# Reshaping a minibinder for Mesomycoplasma uracil-DNA glycosylase

The target is uracil-DNA glycosylase from Mesomycoplasma, an enzyme that removes uracil from DNA. Its site combines hydrophobic side chains from helices and strands with charged and polar neighbours. The binder has 72 residues.

Target sequence: MEYKNYQIYPEKQDLFRAIELTSLENLKIVIVGQDPYHQKGQADGLAFSSRAKILPPSLKNIFSEIKKSYPNFSKTDGNLQNWAKQGVLLLNTVLSVRESSPNSHEKIGWQTFSLNLINFILSNKKDIVFLILGQKAKTCLKNVDFSAQKVFFIHILRP

Starting binder: MDLFENMSESERPYLAVFLLEAILEALVNADGGKSYLLDENGEEKELTLEEAKAEMMKAARRMVERERKKRQ

Predicted structure:
């Protein structure tokens, strides 16, 4: 029904791309965003990652900061699959979105899915670092039991 | 050239945490965000950008040290 009436991002084949590309064995860090980019051509199934020729501003800013400390960094495309393959889980708590309608799929069950995935990771891995981005992602994870795991969280609230 | 290209397995934990620092700096500098550290009890402690980077570096050193001990 939703796919018949609305343009949804990312494409269905990319929906679970983050967990397809990042193995539990290689996992080092988890970056938790809120929902995908909502404009045509942007979202590709990985948080921050984009197939668009014009990089979204957030990704441009990240690349700029990387270049300050890693001068050999010269990447021009926004596809972050190589980061994912190397142990960077680029996960949104909400995995789909309607075109031009941010947070439009936040209440259709994705947050429960993402919470279950995070709890599975914590049951199987120690000493990974989480970066939680935004209040909606933090609220999604508020009941995660960190006392039994050596997990560090760094949380950034957008004003 | 992208991150993690031509990197040994021993170098990759350093780059993973460096990536977190770059993301933190980008979000704080460009978007006016505030950074918090969640402690083991889930309580928030607001950090300055410099404090957050220091905590990330401590996490990186722990990650590297545990990898070193696994090789002993």
């Amino acid at each position: 029904m939703e796919y018949k009436n609305y343009q949804i991002y990312p494409e269905k084949q990319d929906l679970f791309r983050a967990i397809e590309l990042t193995s539990l064995e290689n996992l080092k860090i988890v970056i938790v965003g809120q929902d995908p980019y909502h404009q045509k051509g942007q979202a590709d199934g990985l948080a921050f990652s984009s197939r668009a020729k014009i990089l979204p501003p957030s990704l441009k800013n990240i690349f700029s900061e990387i270049k300050k400390s890693y001068p050999n960094f010269s990447k021009t495309d926004g596809n972050l699959q190589n980061w994912a393959k190397q142990g960077v889980l680029l996960l949104n708590t909400v995995l789909s979105v309607r075109e031009s309608s941010p947070n439009s799929h936040e209440k259709i069950g994705w947050q429960t899915f993402s919470l279950n995935l995070i709890n599975f990771i914590l049951s199987n891995k120690k000493d990974i670092v989480f970066l939680i981005l935004g209040q909606k992602a933090k609220t999604c994870l508020k009941n995660v039991d960190f006392s039994a795991q050596k997990v560090f969280f760094i949380h950034i609230l957008r004003p | 050239m992208d991150l993690f290209e031509n990197m040994s397995e021993s170098e990759r934990p350093y780059l993973a945490v460096f990536l977190l620092e770059a993301i933190l700096e980008a979000l704080v500098n460009a978007d006016g965000g505030k950074s918090y550290l969640l402690d083991e009890n889930g309580e928030e402690k607001e950090l300055t950008l410099e404090e957050a980077k220091a905590e990330m570096m401590k996490a990186a050193r722990r990650m590297v040290e545990r990898e070193r001990k696994k090789r002993q």

All structures and binding outcomes here come from computation, not measurement. Each variant is compared with the parent, the best design so far.

## L15→A, K34→R and S35→L

Q: Binder L15, in the first helix, and S35, in the first strand, have no lasting target contact, while K34 grazes target H155 and L157. What happens when they become alanine, leucine and arginine, respectively?

A: The modelled interaction gets much stronger, and this variant becomes the parent. R34 forms a backbone hydrogen bond with target H155, L35 brushes target F153 and I154, and A15 stays clear. Better strand pairing may contribute, though no change is tested alone.

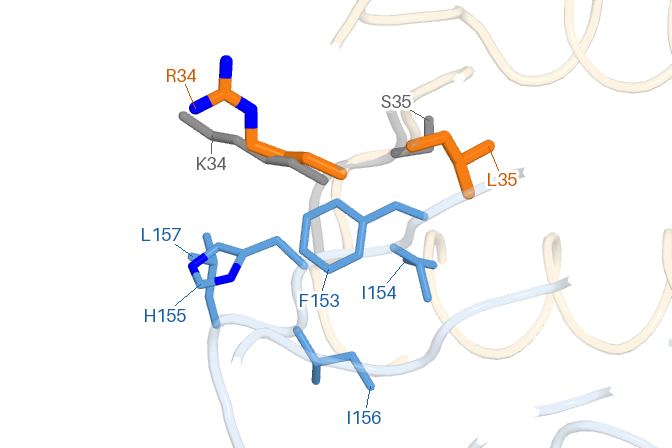
K34→R and S35→L beside target F153 to L157, with old side chains gray, new ones orange and target residues blue. In every panel, a dashed line is a polar contact in that particular model; a bond that most other predictions lack is treated as absent in the text.

## A52→E

Q: In the binder's second helix, A52 only skims target F152. What does glutamate do here?

A: The modelled interaction holds steady. E52 also just skims the ring, apparently finding no use for its charge.

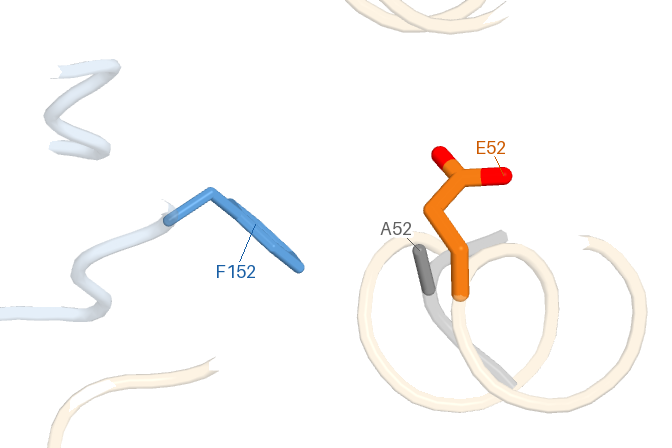
A52→E beside target F152.

## R66→E

Q: Binder R66, in the second helix, hydrogen-bonds to the backbone of target K126 and lies near positive K125. Does reversing its charge matter?

A: The modelled interaction is about the same. E66 sits near target D127, perhaps exchanging one repulsion for another.

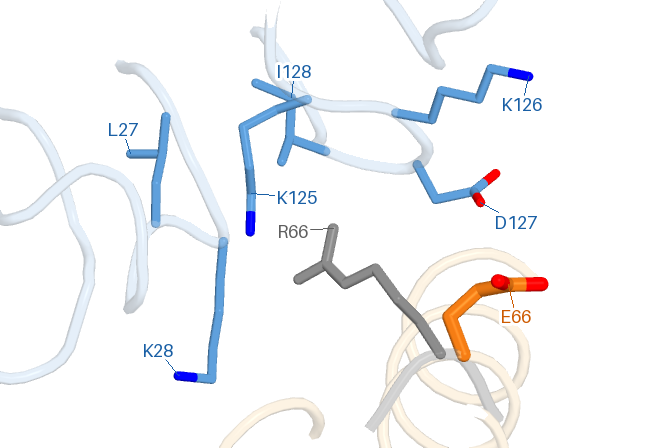
R66→E near target K125, K126 and D127.

## F4→L, A16→Q and A26→I

Q: In the binder's opening loop, F4 rests on target W83 and Q86. In the first helix, A16 meets target I29, and A26 meets N61 and I62. How do one smaller and two larger side chains fare?

A: The modelled interaction gets much weaker. L4 has no lasting contact, Q16 grazes target Q86 and V88, and I26 adds target E65. Binder M1 and D2 also lose hydrogen bonds. The missing aromatic anchor and crowding in the helix are both plausible causes.

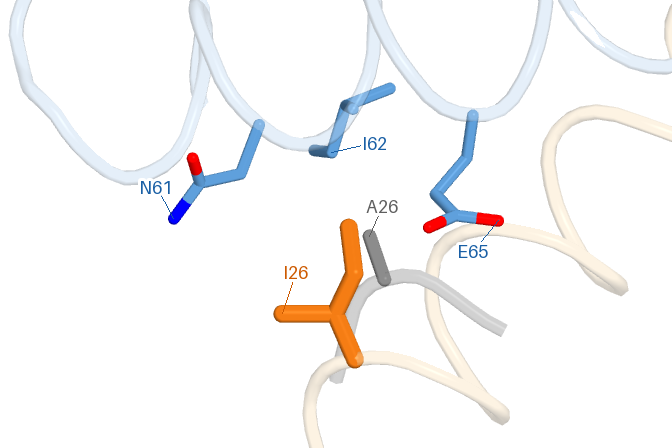
A26→I beside target N61, I62 and E65.

## A26→L and L27→K

Q: Binder A26 sits against target N61 and I62, and L27 against I154. What follows from more bulk at 26 and a charge at 27?

A: A far weaker modelled interaction results. L26 keeps only target N61, while K27 meets target I156 and approaches positive R158. Repulsion may hurt, and position 26 may have little room, since both variants enlarging it suffer.

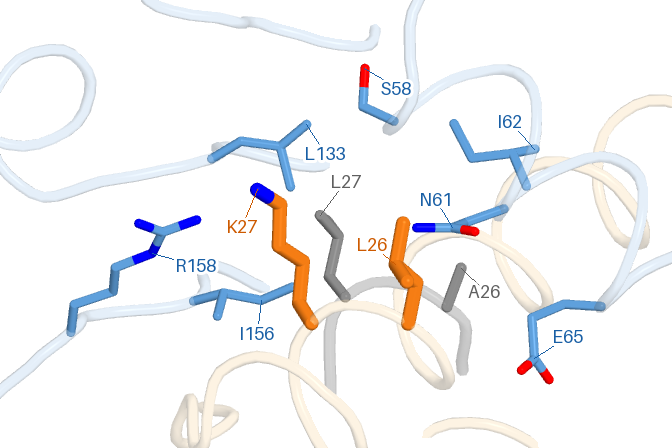
A26→L and L27→K near target N61, I62, I156 and R158.

## D31→E and R66→Q

Q: Binder D31, in the first helix, grazes target I156, L157 and R158, and R66 bonds to the target K126 backbone. What if one lengthens and the other loses its charge?

A: Little changes in the modelled interaction. E31 makes only glancing contacts, and Q66 leans on target D127. Both positions seem tolerant.

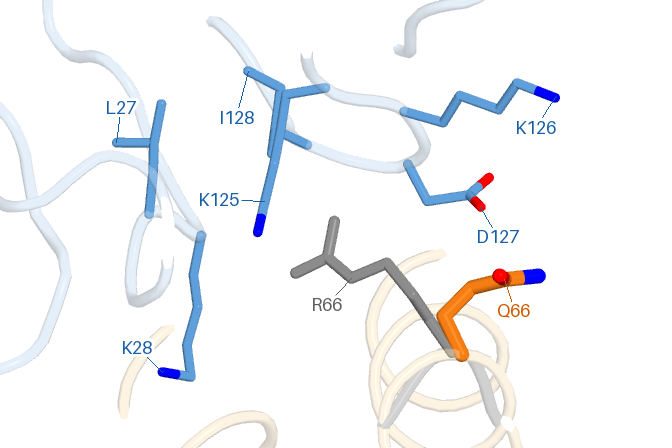
R66→Q near target K126 and D127.

## L19→P and E55→G

Q: In the binder's helices, L19 contacts target W83 and V88, while E55 touches target F152 and forms a salt bridge with K150. How do proline and glycine compare?

A: The modelled interaction gets weaker. P19 keeps only W83, and G55 loses the bridge. Both residues tend to destabilize helices, so either could be responsible.

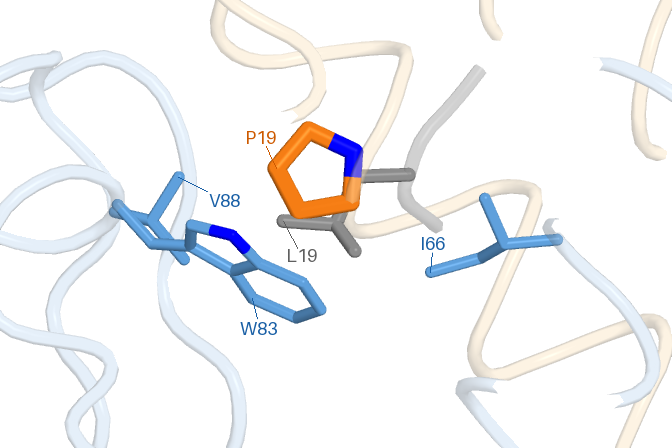
L19→P beside target I66, W83 and V88.

## G33→A and Y36→W

Q: Binder G33, in a loop, brushes target I154 to I156, and strand residue Y36 lies on target F153, pairing with its backbone. Does enlarging both make a difference?

A: The modelled interaction stays level. A33 remains peripheral, and W36 adds target H155 while keeping the backbone pairing, which may matter more than ring size.

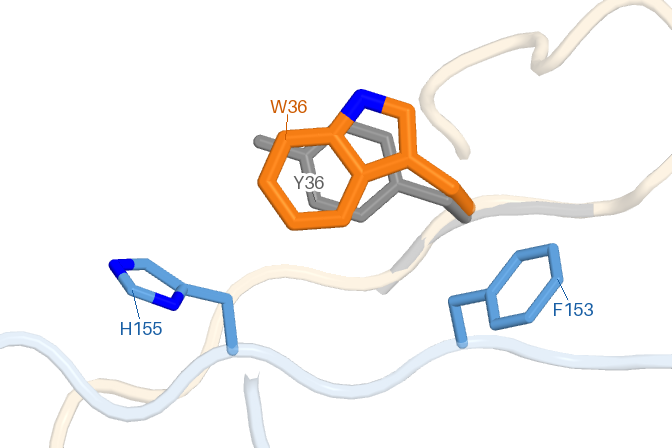
Y36→W beside target F153 and H155.

## R12→P and I23→L

Q: Binder R12, in the opening loop, hydrogen-bonds to target Q86, and I23, in the first helix, nestles against target F48 and I62. What do proline and leucine bring?

A: They make the modelled interaction much weaker. P12 has no lasting contact, and L23 trades target F48 for I31. A stiffer loop or altered hydrophobic fit could explain the drop.

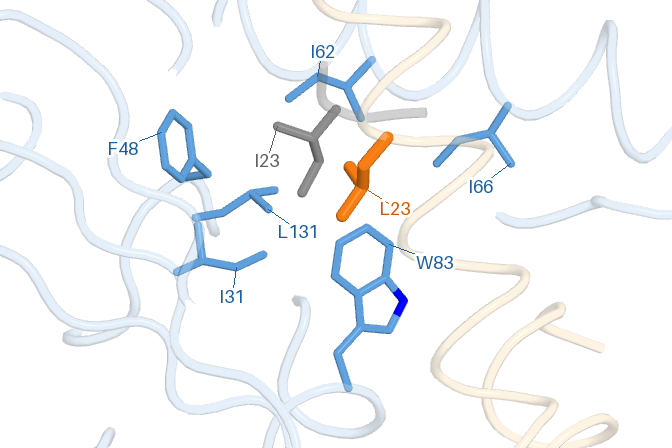
I23→L among target I31, F48 and I62.

## A30→K

Q: Binder A30, late in the first helix, touches target N61. What happens with a long, charged side chain?

A: The modelled interaction is essentially unchanged. K30 still touches N61, and its charge can probably reach solvent.

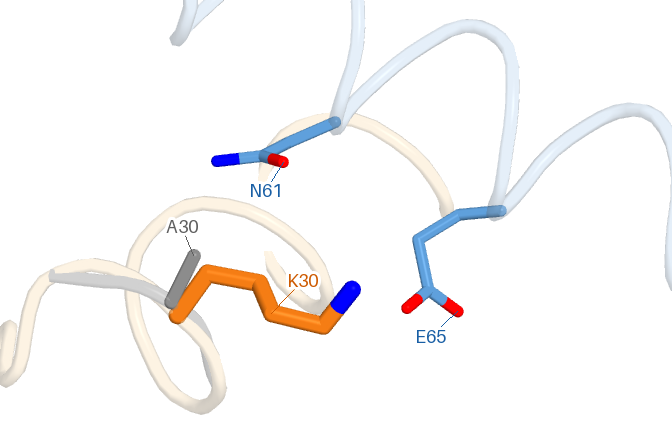
A30→K beside target N61 and E65.

## E25→R

Q: Binder E25, in the first helix, lies against target E65, which is also negative. What comes of a positive charge here?

A: The modelled interaction gets stronger, making this the new parent. R25 still lies against E65, so relief of repulsion is the likely reason.

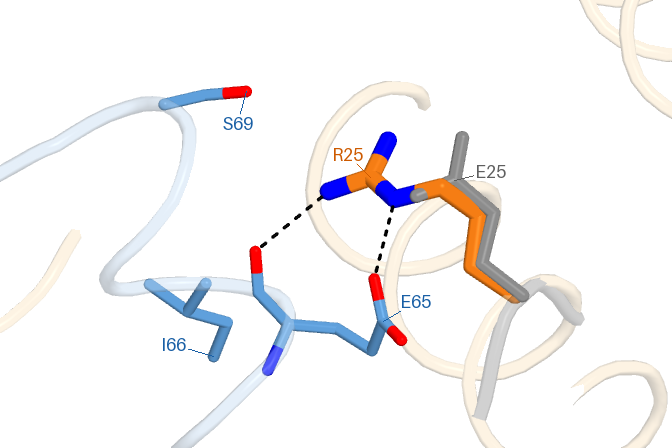
E25→R beside target E65, I66 and S69.

## L35→N and A52→G

Q: In this parent, binder L35 and A52 both rest on target F152. How does the design respond to asparagine and glycine?

A: Its modelled interaction weakens. N35 only brushes target F153 and I154, and G52 hardly reaches F152. Reduced cover for that ring may be the cost, although binder M1 also loses hydrogen bonds.

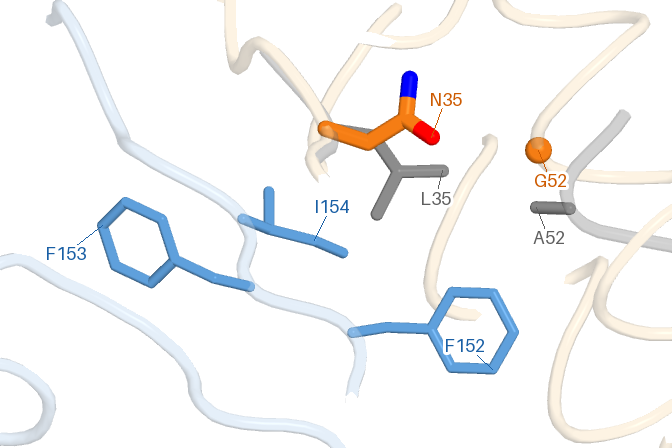
L35→N and A52→G near target F152, F153 and I154.

## L19→I, R62→M and R66→K

Q: Binder L19 touches target W83 and V88. In the second helix, R62 lies near positive target K150, and R66 touches K126 and bridges to D127. What do these changes add up to?

A: The modelled interaction hardly moves. I19 keeps W83, M62 grazes D127, and K66 bonds to the K126 backbone. The V88 contact appears dispensable.

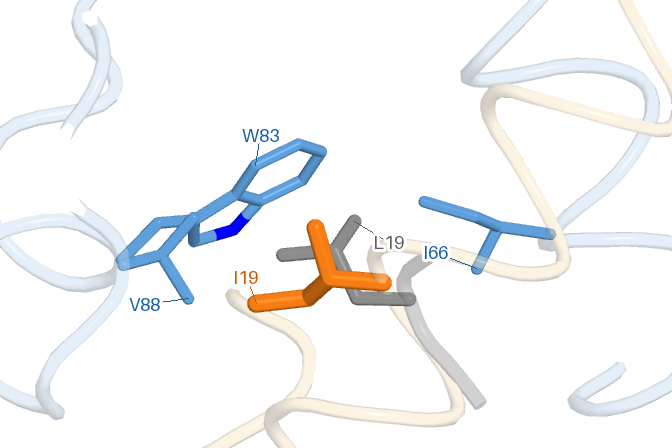
L19→I beside target I66, W83 and V88.

## L24→Y

Q: Binder L24, in the first helix, contacts target L131. How does an aromatic ring fare?

A: The modelled interaction gets weaker. Y24 meets target I154 instead, and the binder's opening loop rearranges its contacts. The ring may be too bulky.

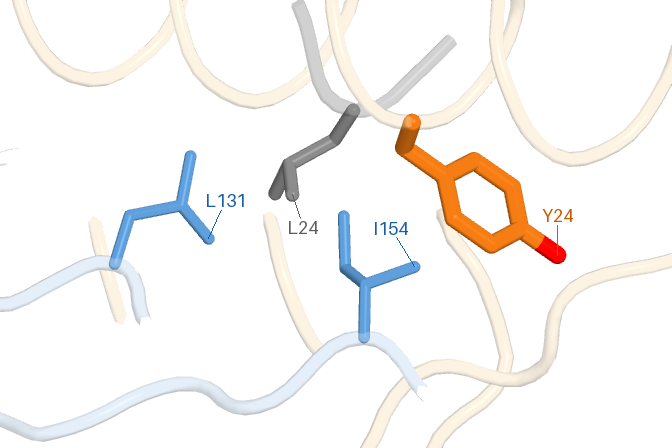
L24→Y beside target L131 and I154.

## R12→E, P13→L and I23→F

Q: Binder R12 bonds to target Q86, its loop neighbour P13 touches target K28, and I23 meets target F48 and I62. What happens when all three change?

A: The result is a weaker modelled interaction. E12 loses the bond, L13 keeps K28, and F23 adds target I31 and W83. Binder F18 loses target I66 and S69, so the new ring may displace the helix, though the loop changes could also matter.

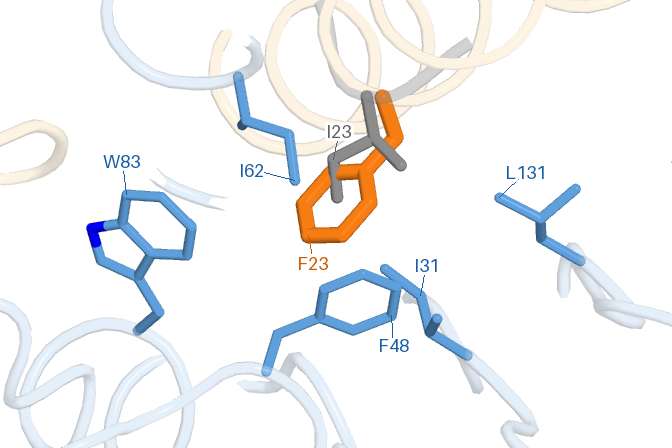
I23→F among target I31, F48, I62 and W83.

## L24→Q and R66→K

Q: Binder L24 touches target L131, and R66 bridges to target D127. What do glutamine and lysine do?

A: They leave the modelled interaction about where it was. Both contacts survive, suggesting that position 24 is more sensitive to bulk than to polarity.

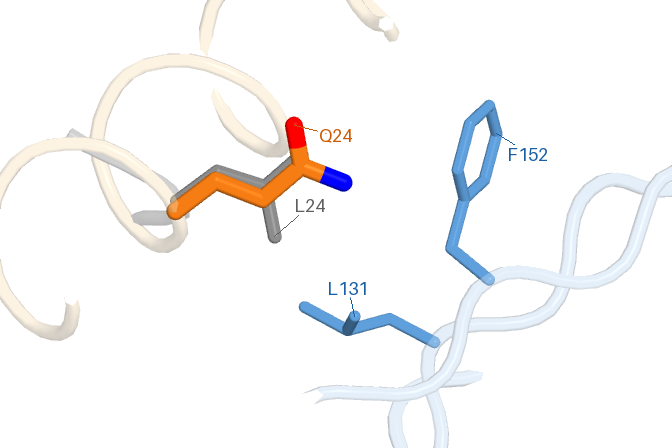
L24→Q beside target L131 and F152.

## I23→K

Q: Binder I23 rests against target F48 and I62. How does lysine compare?

A: The modelled interaction gets weaker. K23 reaches the same partners, but probably pays for placing a charge among hydrophobic side chains.

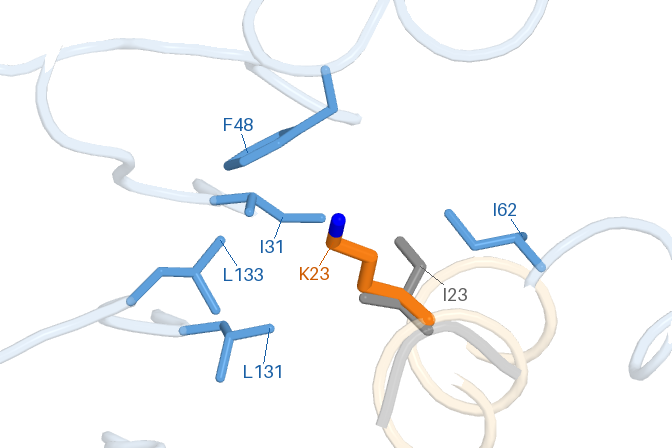
I23→K among target I31, F48, I62 and L131.

## L20→N

Q: Binder L20, in the first helix, spans target I29, V129 and L131. What is the effect of asparagine?

A: It weakens the modelled interaction. N20 retains only I29, likely being too short and polar to cover this patch.

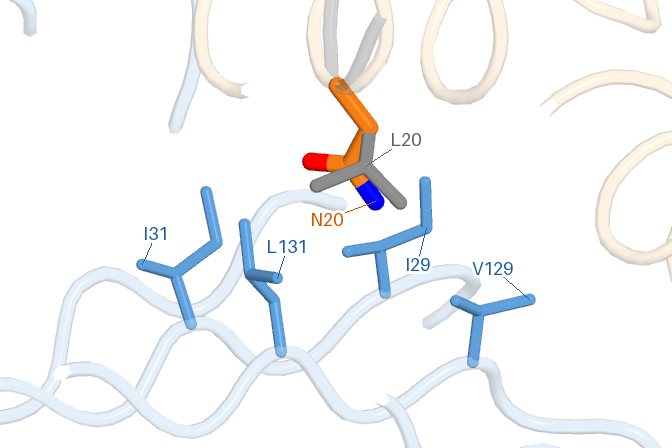
L20→N near target I29, I31, V129 and L131.

## V17→W and L24→I

Q: In the binder's first helix, V17 grazes target I29 and L24 contacts target L131. What follows from tryptophan and isoleucine?

A: The modelled interaction gets stronger, and both changes are kept. W17 lies across target K28 and I29, while I24 holds L131 and adds I154. Either or both may help by covering more nonpolar surface.

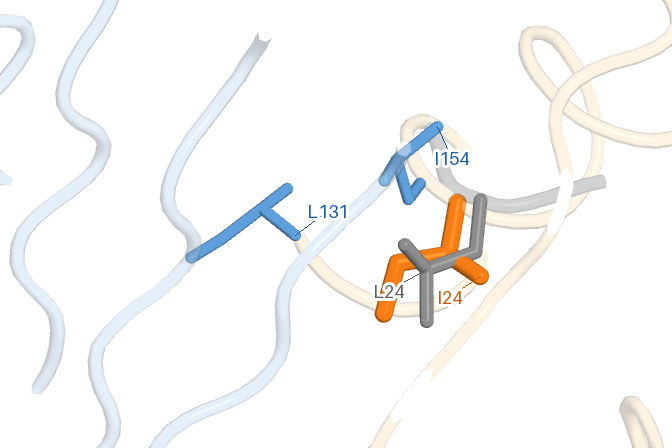
L24→I beside target L131 and I154.

## The resulting design

That last variant is the best overall, with a far stronger modelled interaction than the start and a confidently predicted interface. It carries L15→A, V17→W, L24→I, E25→R, K34→R and S35→L.

Final binder: MDLFENMSESERPYAAWFLLEAIIRALVNADGGRLYLLDENGEEKELTLEEAKAEMMKAARRMVERERKKRQ

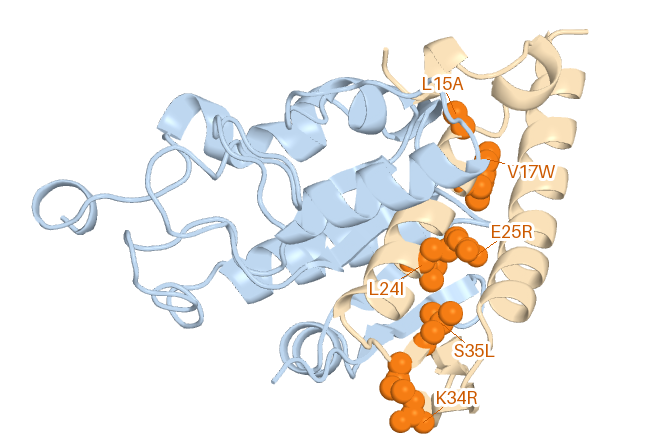
The final complex, with target pale blue, binder pale orange and changed side chains as orange spheres.

## What this target wants

The predictions favor a hydrophobic first helix, with binder L20 covering target I29, V129 and L131, and I23 against target F48 and I62. Single changes support both. Grouped changes suggest keeping binder F4, a small residue at 26 and L27, and favor W17 together with I24.

Around this core, they favor arginine at binder 25, which forms a salt bridge with target E65 in the final model, and a strand paired with target V151, F153 and H155, with binder L35 covering F152. Binder positions 30 and 66 appear forgiving.

They disfavor asparagine at binder 20, lysine at 23, tyrosine at 24 and an acid facing target E65. Less certainly, they also argue against lysine near target R158 and new prolines or glycines in the helices.